# Mutating a nanobody against anaerobic nitric oxide reductase flavorubredoxin

The target was anaerobic nitric oxide reductase flavorubredoxin from Clostridiaceae, possibly a single domain of it.

Target sequence: MDPAGYEVVPEAPSPIPSESATPMNTEMPTYVCTVCGYVYDPVAGDPDNGVDPGTPWEEVPSDWTCPLCGVGKDQFEQN

Starting nanobody: QVQLVESGGGLVQAGDSLTLSCAASGRTSDIFNMGWFRQHPGKEREFVASIRIRDDETYYADSVKGRFTISRDDVKNMVYLQMNSLKPEDTAVYYCAATELIRYRNRVISEYYWGQGTQVTVSS

Predicted complex (target, then binder):
């Protein structure tokens, strides 16, 4: 009988705050253009239009537009 | 897979109208958007119009606003592009496109399906 294949952190709420790095593990979600279905993937960026690979959505310039259909960021939704 | 077949292209004169049709078949239940792109000779494909399946919201490229209208018939799995007031600059191969969003391990991947294209030629 083992206590379970995990440290019995007693369902303690998630680790505390000193894990500011934790929220950054996979924090670059994709966003989809709701007009045409183009997916902005931060890993790839949009380098032909000045958005380098690795750019999180929040750092994409506010005047950036979908490379396929030309709509602004306000037409995108987080996946 | 989704298969798309366009029809309705042809040769017309400036000022004429045409209606393009796109028939969708296969697994169409997860399509997010359908629409039209066009490709002028020697250029890359460009967006023309789309319709979002969840709410029928439409969007148009600036070059066609007021002249083109996209619509669909959900029962027949058809999408239409009504093209009015055609100009020589509208001459292109028109492609129907459908976009499926695939959720995989908390990520979303966009997959496009394309038709074979239909030629529209507008003479002066």
């Amino acid at each position: 009988m083992d206590p379970a294949g995990y440290e019995v952190v007693p369902e303690a709420p998630s680790p505390i705050p000193s894990e500011s790095a934790t929220p950054m593990n996979t924090e670059m979600p994709t966003y989809v253009c709701t007009v045409c279905g183009y997916v902005y993937d931060p890993v790839a960026g949009d380098p032909d239009n000045g958005v380098d690979p690795g750019t999180p959505w929040e750092e994409v310039p506010s005047d950036w537009t979908c490379p396929l259909c030309g709509v602004g960021k306000d037409q995108f939704e987080q996946n | 897979q989704v298969q798309l077949v366009e029809s309705g292209g042809g040769l017309v004169q400036a000022g004429d109208s045409l209606t393009l049709s796109c028939a969708a078949s296969g697994r169409t239940s997860d399509i997010f958007n359908m629409g039209w792109f066009r490709q002028h000779p020697g250029k890359e494909r460009e967006f023309v119009a789309s319709i979002r399946i969840r709410d029928d919201e439409t969007y148009y490229a600036d070059s066609v606003k007021g002249r083109f209208t996209i619509s669909r018939d959900d029962v027949k799995n058809m999408v239409y592009l009504q093209m009015n007031s055609l100009k020589p600059e509208d001459t292109a191969v028109y492609y129907c496109a459908a976009t499926e969003l695939i959720r995989y391990r908390n990520r979303v991947i966009s997959e496009y399906y394309w038709g074979q294209g239909t030629q529209v030629t507008v003479s002066s």

All structures and binding outcomes below were predicted by computer, and none was measured.

## Tyrosine 59 to isoleucine

The first mutant changed the binder's tyrosine 59 (numbered sequentially along the chain) to isoleucine. This CDR2 tyrosine had rested against target Val35 and Val71. Predicted binding deteriorated sharply after the mutation. The mutant could not be placed reliably on the target, so its contacts were unknown, but a shorter, branched side chain may have been a poor substitute for the ring.

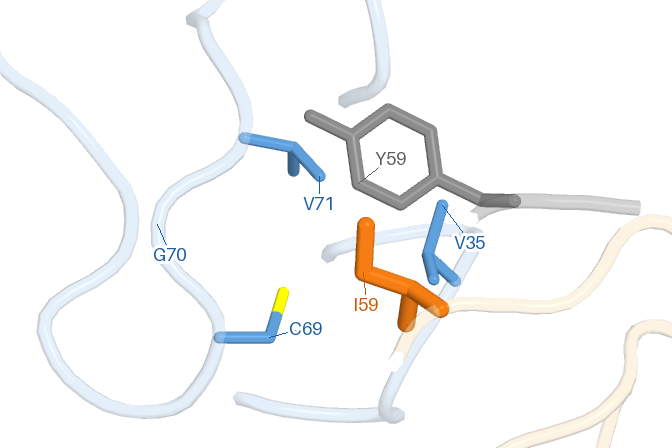
Tyrosine 59 to isoleucine near target Val35 and Val71, with the old side chain gray, the new one orange and target residues blue. Only one of the repeated predictions is pictured each time, with dashes for its possible hydrogen bonds; the text goes by what most predictions agree on, which may be fewer bonds.

## Isoleucine 102 to phenylalanine and tyrosine 112 to phenylalanine

In the binder's CDR3, Ile102 had no lasting contact, while Tyr112 hydrogen-bonded to the backbone of target Cys36 and Tyr38 and touched Gly37 and Leu68. Changing both to phenylalanine was likely an improvement in predicted binding, and this mutant became the parent. Phe102 made no lasting contact either, and Phe112 lay against target Cys36 and Gly37. The hydroxyl thus seemed dispensable, although neither mutation could be credited alone.

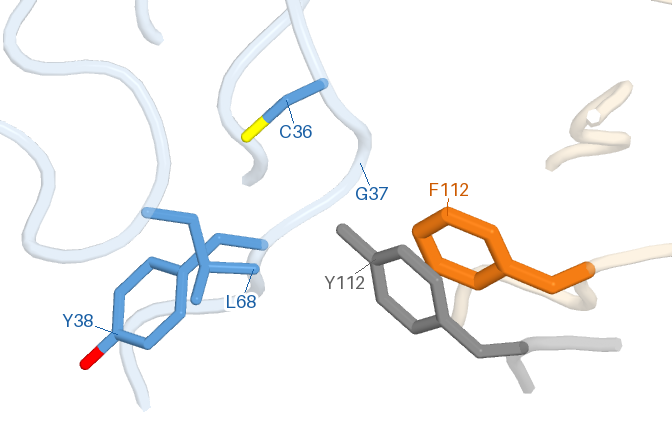
Tyrosine 112 to phenylalanine beside target Cys36, Gly37, Tyr38 and Leu68.

## Arginine 54 to glycine and arginine 107 to tyrosine

Both replaced arginines had formed salt bridges, Arg54 in CDR2 with target Glu77 and Arg107 in CDR3 with target Asp41. The computed verdict was reduced binding. Gly54 lost touch with the target, Tyr107 met target Pro23 and Thr30, and the binder shifted, breaking the hydrogen bond from its Arg52 to target Thr34. The new packing probably could not repay the lost charge pairing.

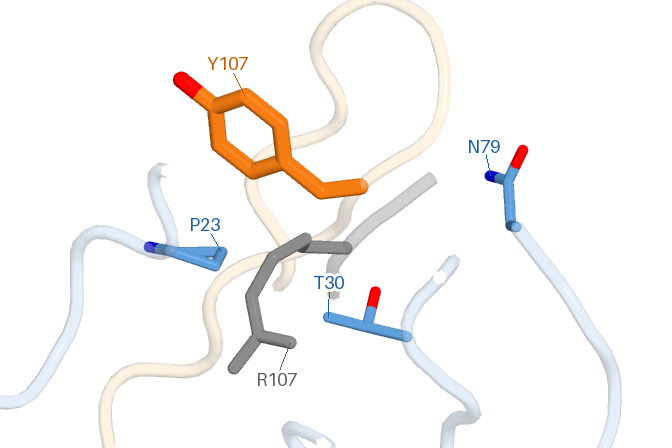
Arginine 107 to tyrosine near target Pro23 and Thr30, with the parent overlaid on the new pose.

## Phenylalanine 112 to lysine

The binder's Phe112 had covered target Cys36 and Gly37. Once it became lysine, the modelled interaction was undermined. Lys112 bonded to the backbone of target Cys36 and reached Leu68, but the binder moved, and its Arg52 and Ser110 lost their hydrogen bonds to target Thr34 and Gly37. A flexible, charged chain apparently seated CDR3 less well than a ring.

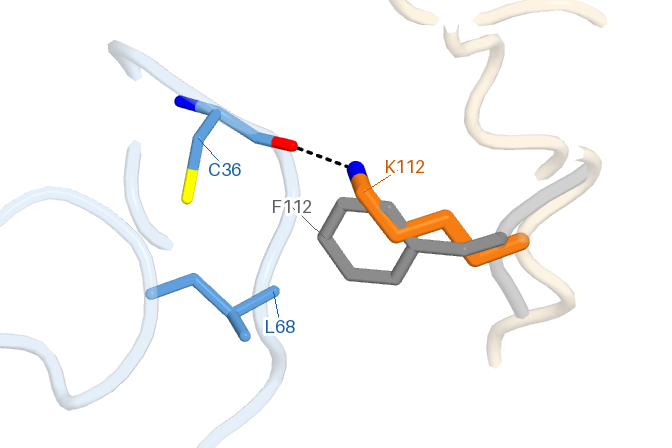
Phenylalanine 112 to lysine near target Cys36 and Leu68, with the parent overlaid on the new pose.

## Threonine 99 to glutamine

Thr99 in CDR3 had sat against target Gly37. Carrying glutamine there, the binder was impaired in predicted binding relative to the parent. Gln99 only grazed target Cys36 and Gly37, and binder Phe112 came away from Cys36. The longer side chain probably fitted poorly so near the target backbone.

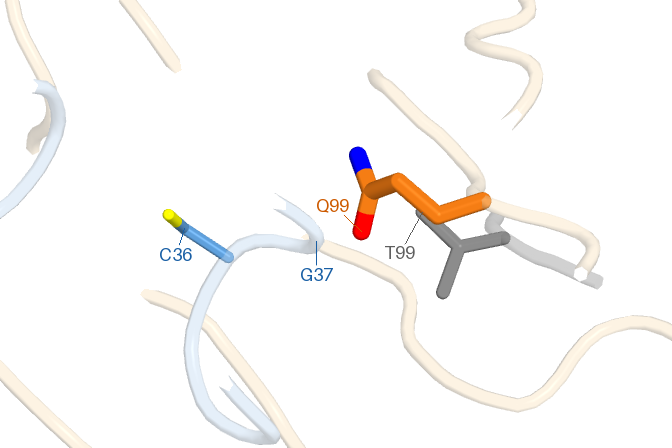
Threonine 99 to glutamine beside target Cys36 and Gly37.

## Arginine 52 to glutamine

Arg52 in CDR2 had hydrogen-bonded to target Thr34. Predicted binding after its change to glutamine remained comparable, and the parent was kept. Gln52 merely brushed Thr34, suggesting that this hydrogen bond contributed little.

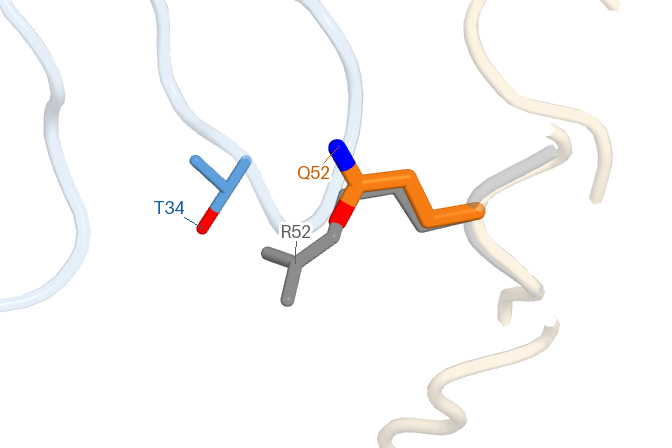
Arginine 52 to glutamine beside target Thr34, with the parent overlaid on the new pose.

## Asparagine 33 to tryptophan

Asn33 in CDR1 had hydrogen-bonded to the backbone of target Thr34 and Val35. Tryptophan there was predicted to be a setback. Trp33 kept the Thr34 bond and spread over target Val32, Thr34, Cys36 and Gly37, but lost the Val35 bond. The binder also shifted, costing its Phe32 and Arg52 their hold on Thr34. The added bulk seemed to disturb a close polar fit.

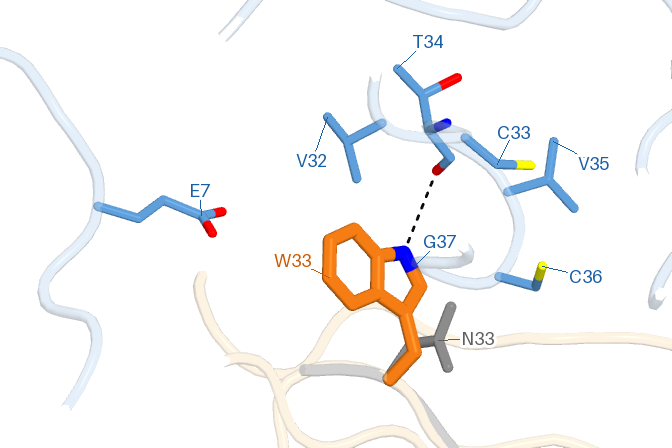
Asparagine 33 to tryptophan along target Val32 to Gly37, with the parent overlaid on the new pose.

## Tyrosine 59 to valine and phenylalanine 112 to tyrosine

In this parent, Tyr59 touched target Val35 and hydrogen-bonded to Gln75, while Phe112 lay on target Cys36 and Gly37. The computed verdict on replacing them was greatly reduced binding. Val59 kept only the Val35 contact. Tyr112 met target Gly37, Tyr38 and Leu68 and bonded to the backbone of Tyr38 and Val39. Given the earlier isoleucine result, losing the ring at position 59 was the likelier cause.

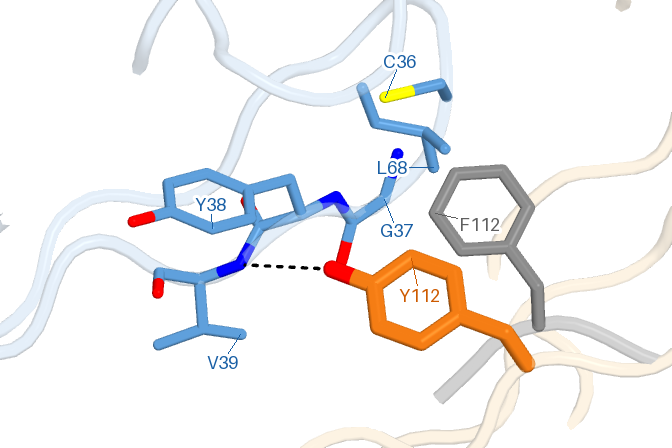
Phenylalanine 112 to tyrosine near target Tyr38, Val39 and Leu68, with the parent overlaid on the new pose.

## Tyrosine 59 to leucine and phenylalanine 112 to arginine

Leucine replaced the binder tyrosine facing target Val35 and Gln75, and arginine replaced the ring over target Cys36 and Gly37. Once these mutations were made, the predicted interaction was severely undermined. No dependable binding geometry emerged. Both positions had already responded poorly to a non-aromatic residue, so either could have contributed.

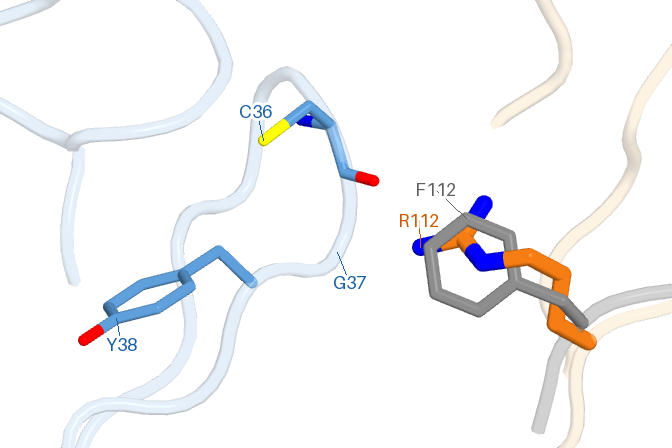
Phenylalanine 112 to arginine near target Cys36, Gly37 and Tyr38, with the mutant overlaid on the parent's pose.

## Valine 108 to leucine and serine 110 to alanine

In CDR3, Val108 had skimmed target Thr30 and Val39, while Ser110 bonded to the backbone of target Gly37 and touched Val39. Carrying both mutations, the binder was expected to bind less well than the parent. Leu108 reached target Val32 and Asn79, and Ala110 kept Val39 but lost the hydrogen bond. The binder moved, and its Phe112 left target Cys36. The missing serine hydroxyl may have loosened the loop.

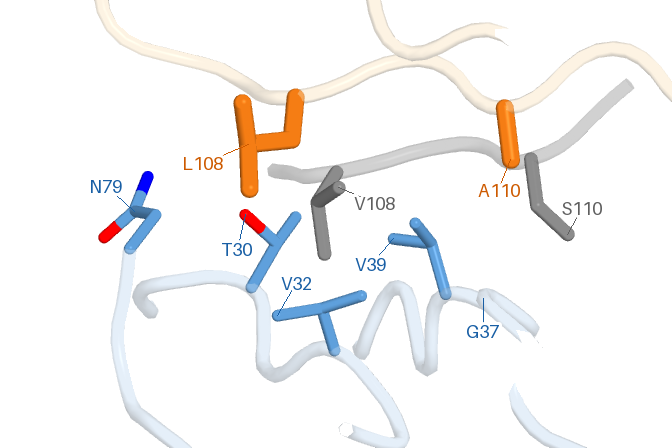
Valine 108 to leucine and serine 110 to alanine near target Val32, Gly37, Val39 and Asn79, with the parent overlaid on the new pose.

## Phenylalanine 32 to serine and isoleucine 109 to arginine

Phe32 in CDR1 had leaned on target Thr34, whereas Ile109 in CDR3 had no consistent partner. Predicted binding improved after these mutations, and the mutant became the parent. Ser32 only grazed target Gly37, but Arg109 formed a salt bridge with target Asp41. Binder Arg107 gained a bond to the backbone of target Met28, while binder Arg52 lost its bond to Thr34. Extra positive charge plausibly suited this acidic target, though its effect was not isolated.

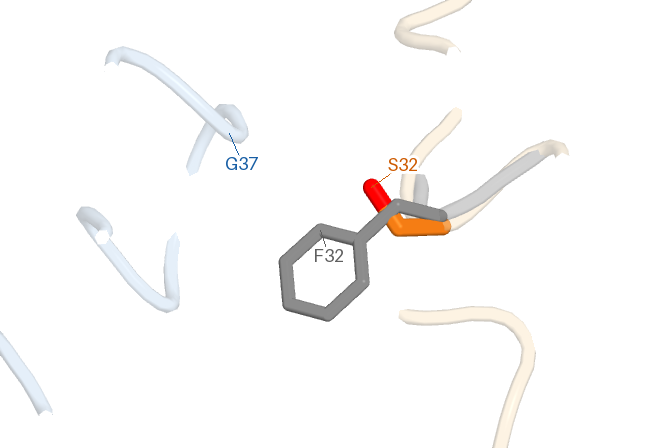
Phenylalanine 32 to serine near target Gly37, with the previous parent overlaid on the new pose.

## Arginine 54 to lysine and phenylalanine 112 to valine

Binder Arg54 had paired with target Glu77, and Phe112 now covered target Cys36, Gly37, Tyr38 and Leu68. The double mutation was likely a wash for predicted binding and was not kept. Lys54 lost the salt bridge, Val112 retained only Leu68, and binder Ser110 lost its bond to Gly37. Framework Trp114 gained contact with target Leu68, perhaps compensating, but the contacts did not fully explain the tolerance.

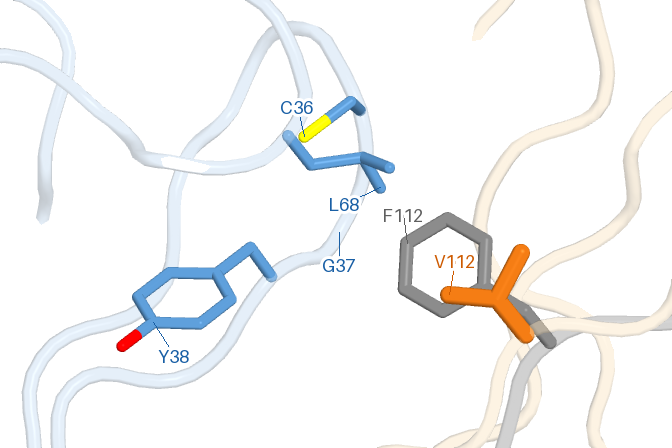
Phenylalanine 112 to valine beside target Cys36, Gly37, Tyr38 and Leu68.

## Valine 108 to isoleucine and phenylalanine 112 to tyrosine

Binder Val108 had touched target Asn79, and Phe112 had covered target Cys36 to Tyr38 and Leu68. The modelled verdict on this pair was reduced binding. Ile108 added no new partner, Tyr112 kept only Tyr38 and Leu68, and binder Ser110 lost its bond to target Gly37. The extra hydroxyl may have displaced CDR3, although isoleucine could have shared the cost.

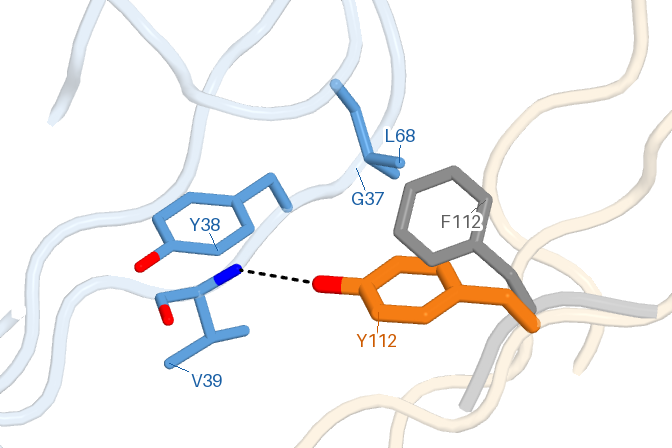
Phenylalanine 112 to tyrosine near target Gly37, Tyr38 and Leu68, with the parent overlaid on the new pose.

## Valine 108 to leucine

Binder Val108, lying against target Asn79, was next changed to leucine alone. Once this mutation was made, the predicted interaction was strengthened, and the mutant became the parent. Leu108 spanned target Val39 and Asn79, and binder Trp114 met target Leu68, although binder Leu101 and Phe112 eased off target Val32 and Gly37, respectively. Leucine's longer reach probably helped. Its earlier setback may therefore have reflected the accompanying alanine or the different parent.

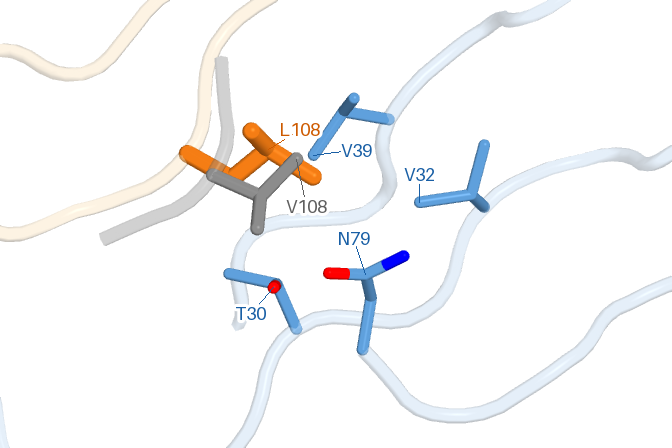
Valine 108 to leucine among target Thr30, Val32, Val39 and Asn79.

## Serine 110 to phenylalanine and phenylalanine 112 to tyrosine

Binder Ser110 now lightly touched target Gly37, Tyr38 and Val39, and Phe112 rested on target Tyr38 and Leu68. Carrying both mutations, the binder was severely impaired in predicted binding relative to the parent. No trustworthy complex was obtained. A ring at position 110 probably lacked room against the target strand, and Tyr112 may have added to the problem.

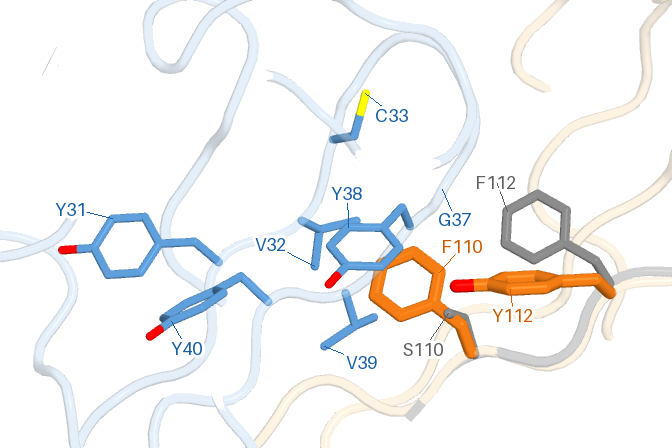
Serine 110 to phenylalanine and phenylalanine 112 to tyrosine near target Gly37 to Tyr40, with the mutant overlaid on the parent's pose.

## Arginine 54 to glutamine and arginine 107 to tyrosine

Binder Arg54 had paired with target Glu77. Binder Arg107 had paired with target Asp41, lain against Thr26 and bonded to the backbone of Thr26 and Met28. Predicted binding deteriorated greatly after their replacement. Neither new residue held a stable contact. Since an earlier mutant had tolerated losing the Glu77 bridge, Arg107 was plausibly the larger loss, though that mutant had kept a positive charge at position 54.

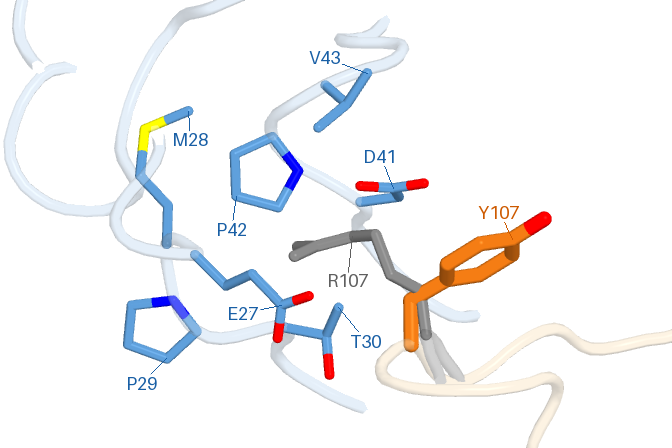
Arginine 107 to tyrosine near target Met28, Thr30 and Asp41.

## Arginine 52 to glycine

Binder Arg52 by now only brushed target Thr34 and Glu77. Changing it to glycine was predicted to be a major setback. Gly52 made no lasting contact, binder Arg54 lost its bridge to Glu77, and binder Tyr59 left Thr34. Because glutamine had been tolerated in an earlier parent, a side chain here probably supported the shape of CDR2, which flexible glycine could not do.

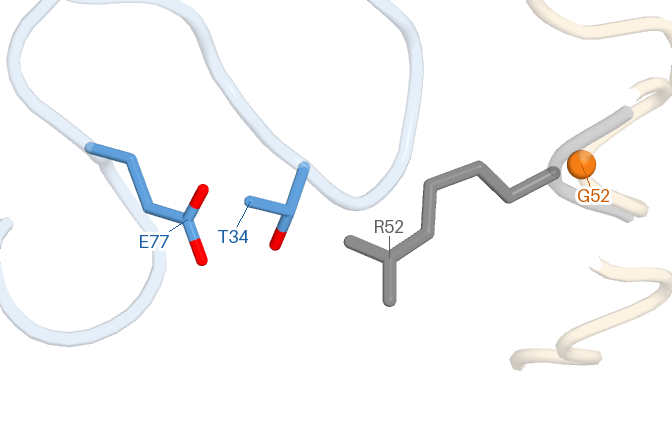
Arginine 52 to glycine near target Thr34 and Glu77.

## Arginine 52 to proline and leucine 101 to isoleucine

Both binder residues had made only glancing contacts, Arg52 with target Thr34 and Glu77, and Leu101 in CDR3 with target Val32, Gly37 and Val39. The computed verdict was greatly reduced binding. Pro52 grazed Thr34 and Ile101 settled on Gly37, but binder Asn33 and Arg54 lost their links to Thr34 and Glu77. Proline may have distorted CDR2, although its effect was not separated from isoleucine's.

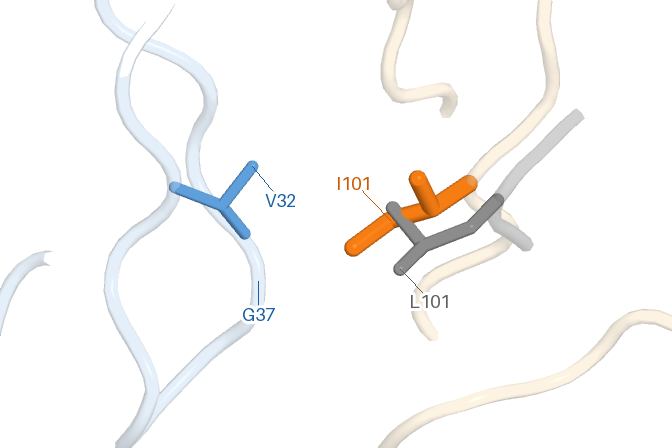
Leucine 101 to isoleucine near target Val32 and Gly37, with the parent overlaid on the new pose.

## Threonine 99 to alanine and leucine 108 to phenylalanine

Binder Thr99 had bonded to the backbone of target Cys36 and touched Gly37, while Leu108 spanned target Val39 and Asn79. Once both were changed, the predicted interaction was preserved at about the parent's level, and the parent stayed. Ala99 kept Gly37 and Phe108 kept Asn79. Binder Leu101 and Phe112 regained target Val32 and Gly37, while binder Tyr59 and Trp114 left target Thr34 and Leu68. Gains and losses apparently balanced.

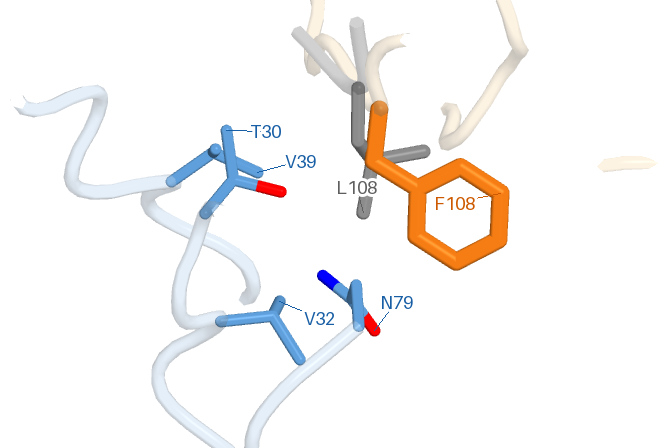
Leucine 108 to phenylalanine among target Thr30, Val32, Val39 and Asn79.

## The final design and what the target wanted

The best design combined phenylalanine 32 to serine, isoleucine 102 to phenylalanine, valine 108 to leucine, isoleucine 109 to arginine and tyrosine 112 to phenylalanine. It was predicted to bind far better than the starting nanobody, with a confidently modelled interface.

Final nanobody: QVQLVESGGGLVQAGDSLTLSCAASGRTSDISNMGWFRQHPGKEREFVASIRIRDDETYYADSVKGRFTISRDDVKNMVYLQMNSLKPEDTAVYYCAATELFRYRNRLRSEFYWGQGTQVTVSS

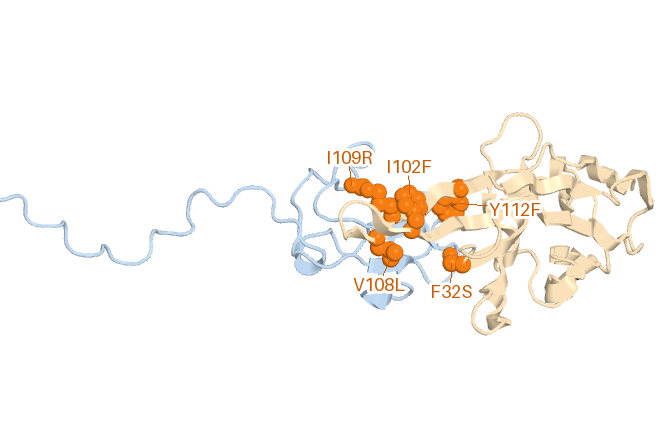
The final complex, with the target pale blue, the binder pale orange and the mutated side chains as orange spheres.

The predictions favored compact residues against the target's Thr34 to Gly37 stretch, whose backbone hydrogen-bonded to binder Asn33, Ser50 and Thr99. Aromatic binder residues surrounded them: Tyr59 on target Thr34 and Val35, Phe112 on target Tyr38 and Leu68, and framework Phe37, Phe47 and Trp114 across the target patch of Val35, Leu68 and Cys69. Leucine suited binder position 108, beside target Val39 and Asn79.

They also favored positive charge facing the target's acids, with binder Arg107 and Arg109 at Asp41 and, less decisively, binder Arg54 at Glu77. Binder position 52 tolerated glutamine, and in paired mutations position 99 tolerated alanine and position 112 valine.

The predictions argued against added bulk at binder positions 33 and 99, aliphatic replacements for Tyr59, glycine at 52 and lysine at 112. On the evidence of paired mutations only, they also disfavored proline at 52, tyrosine or arginine at 112, and replacing Arg107 or Ser110.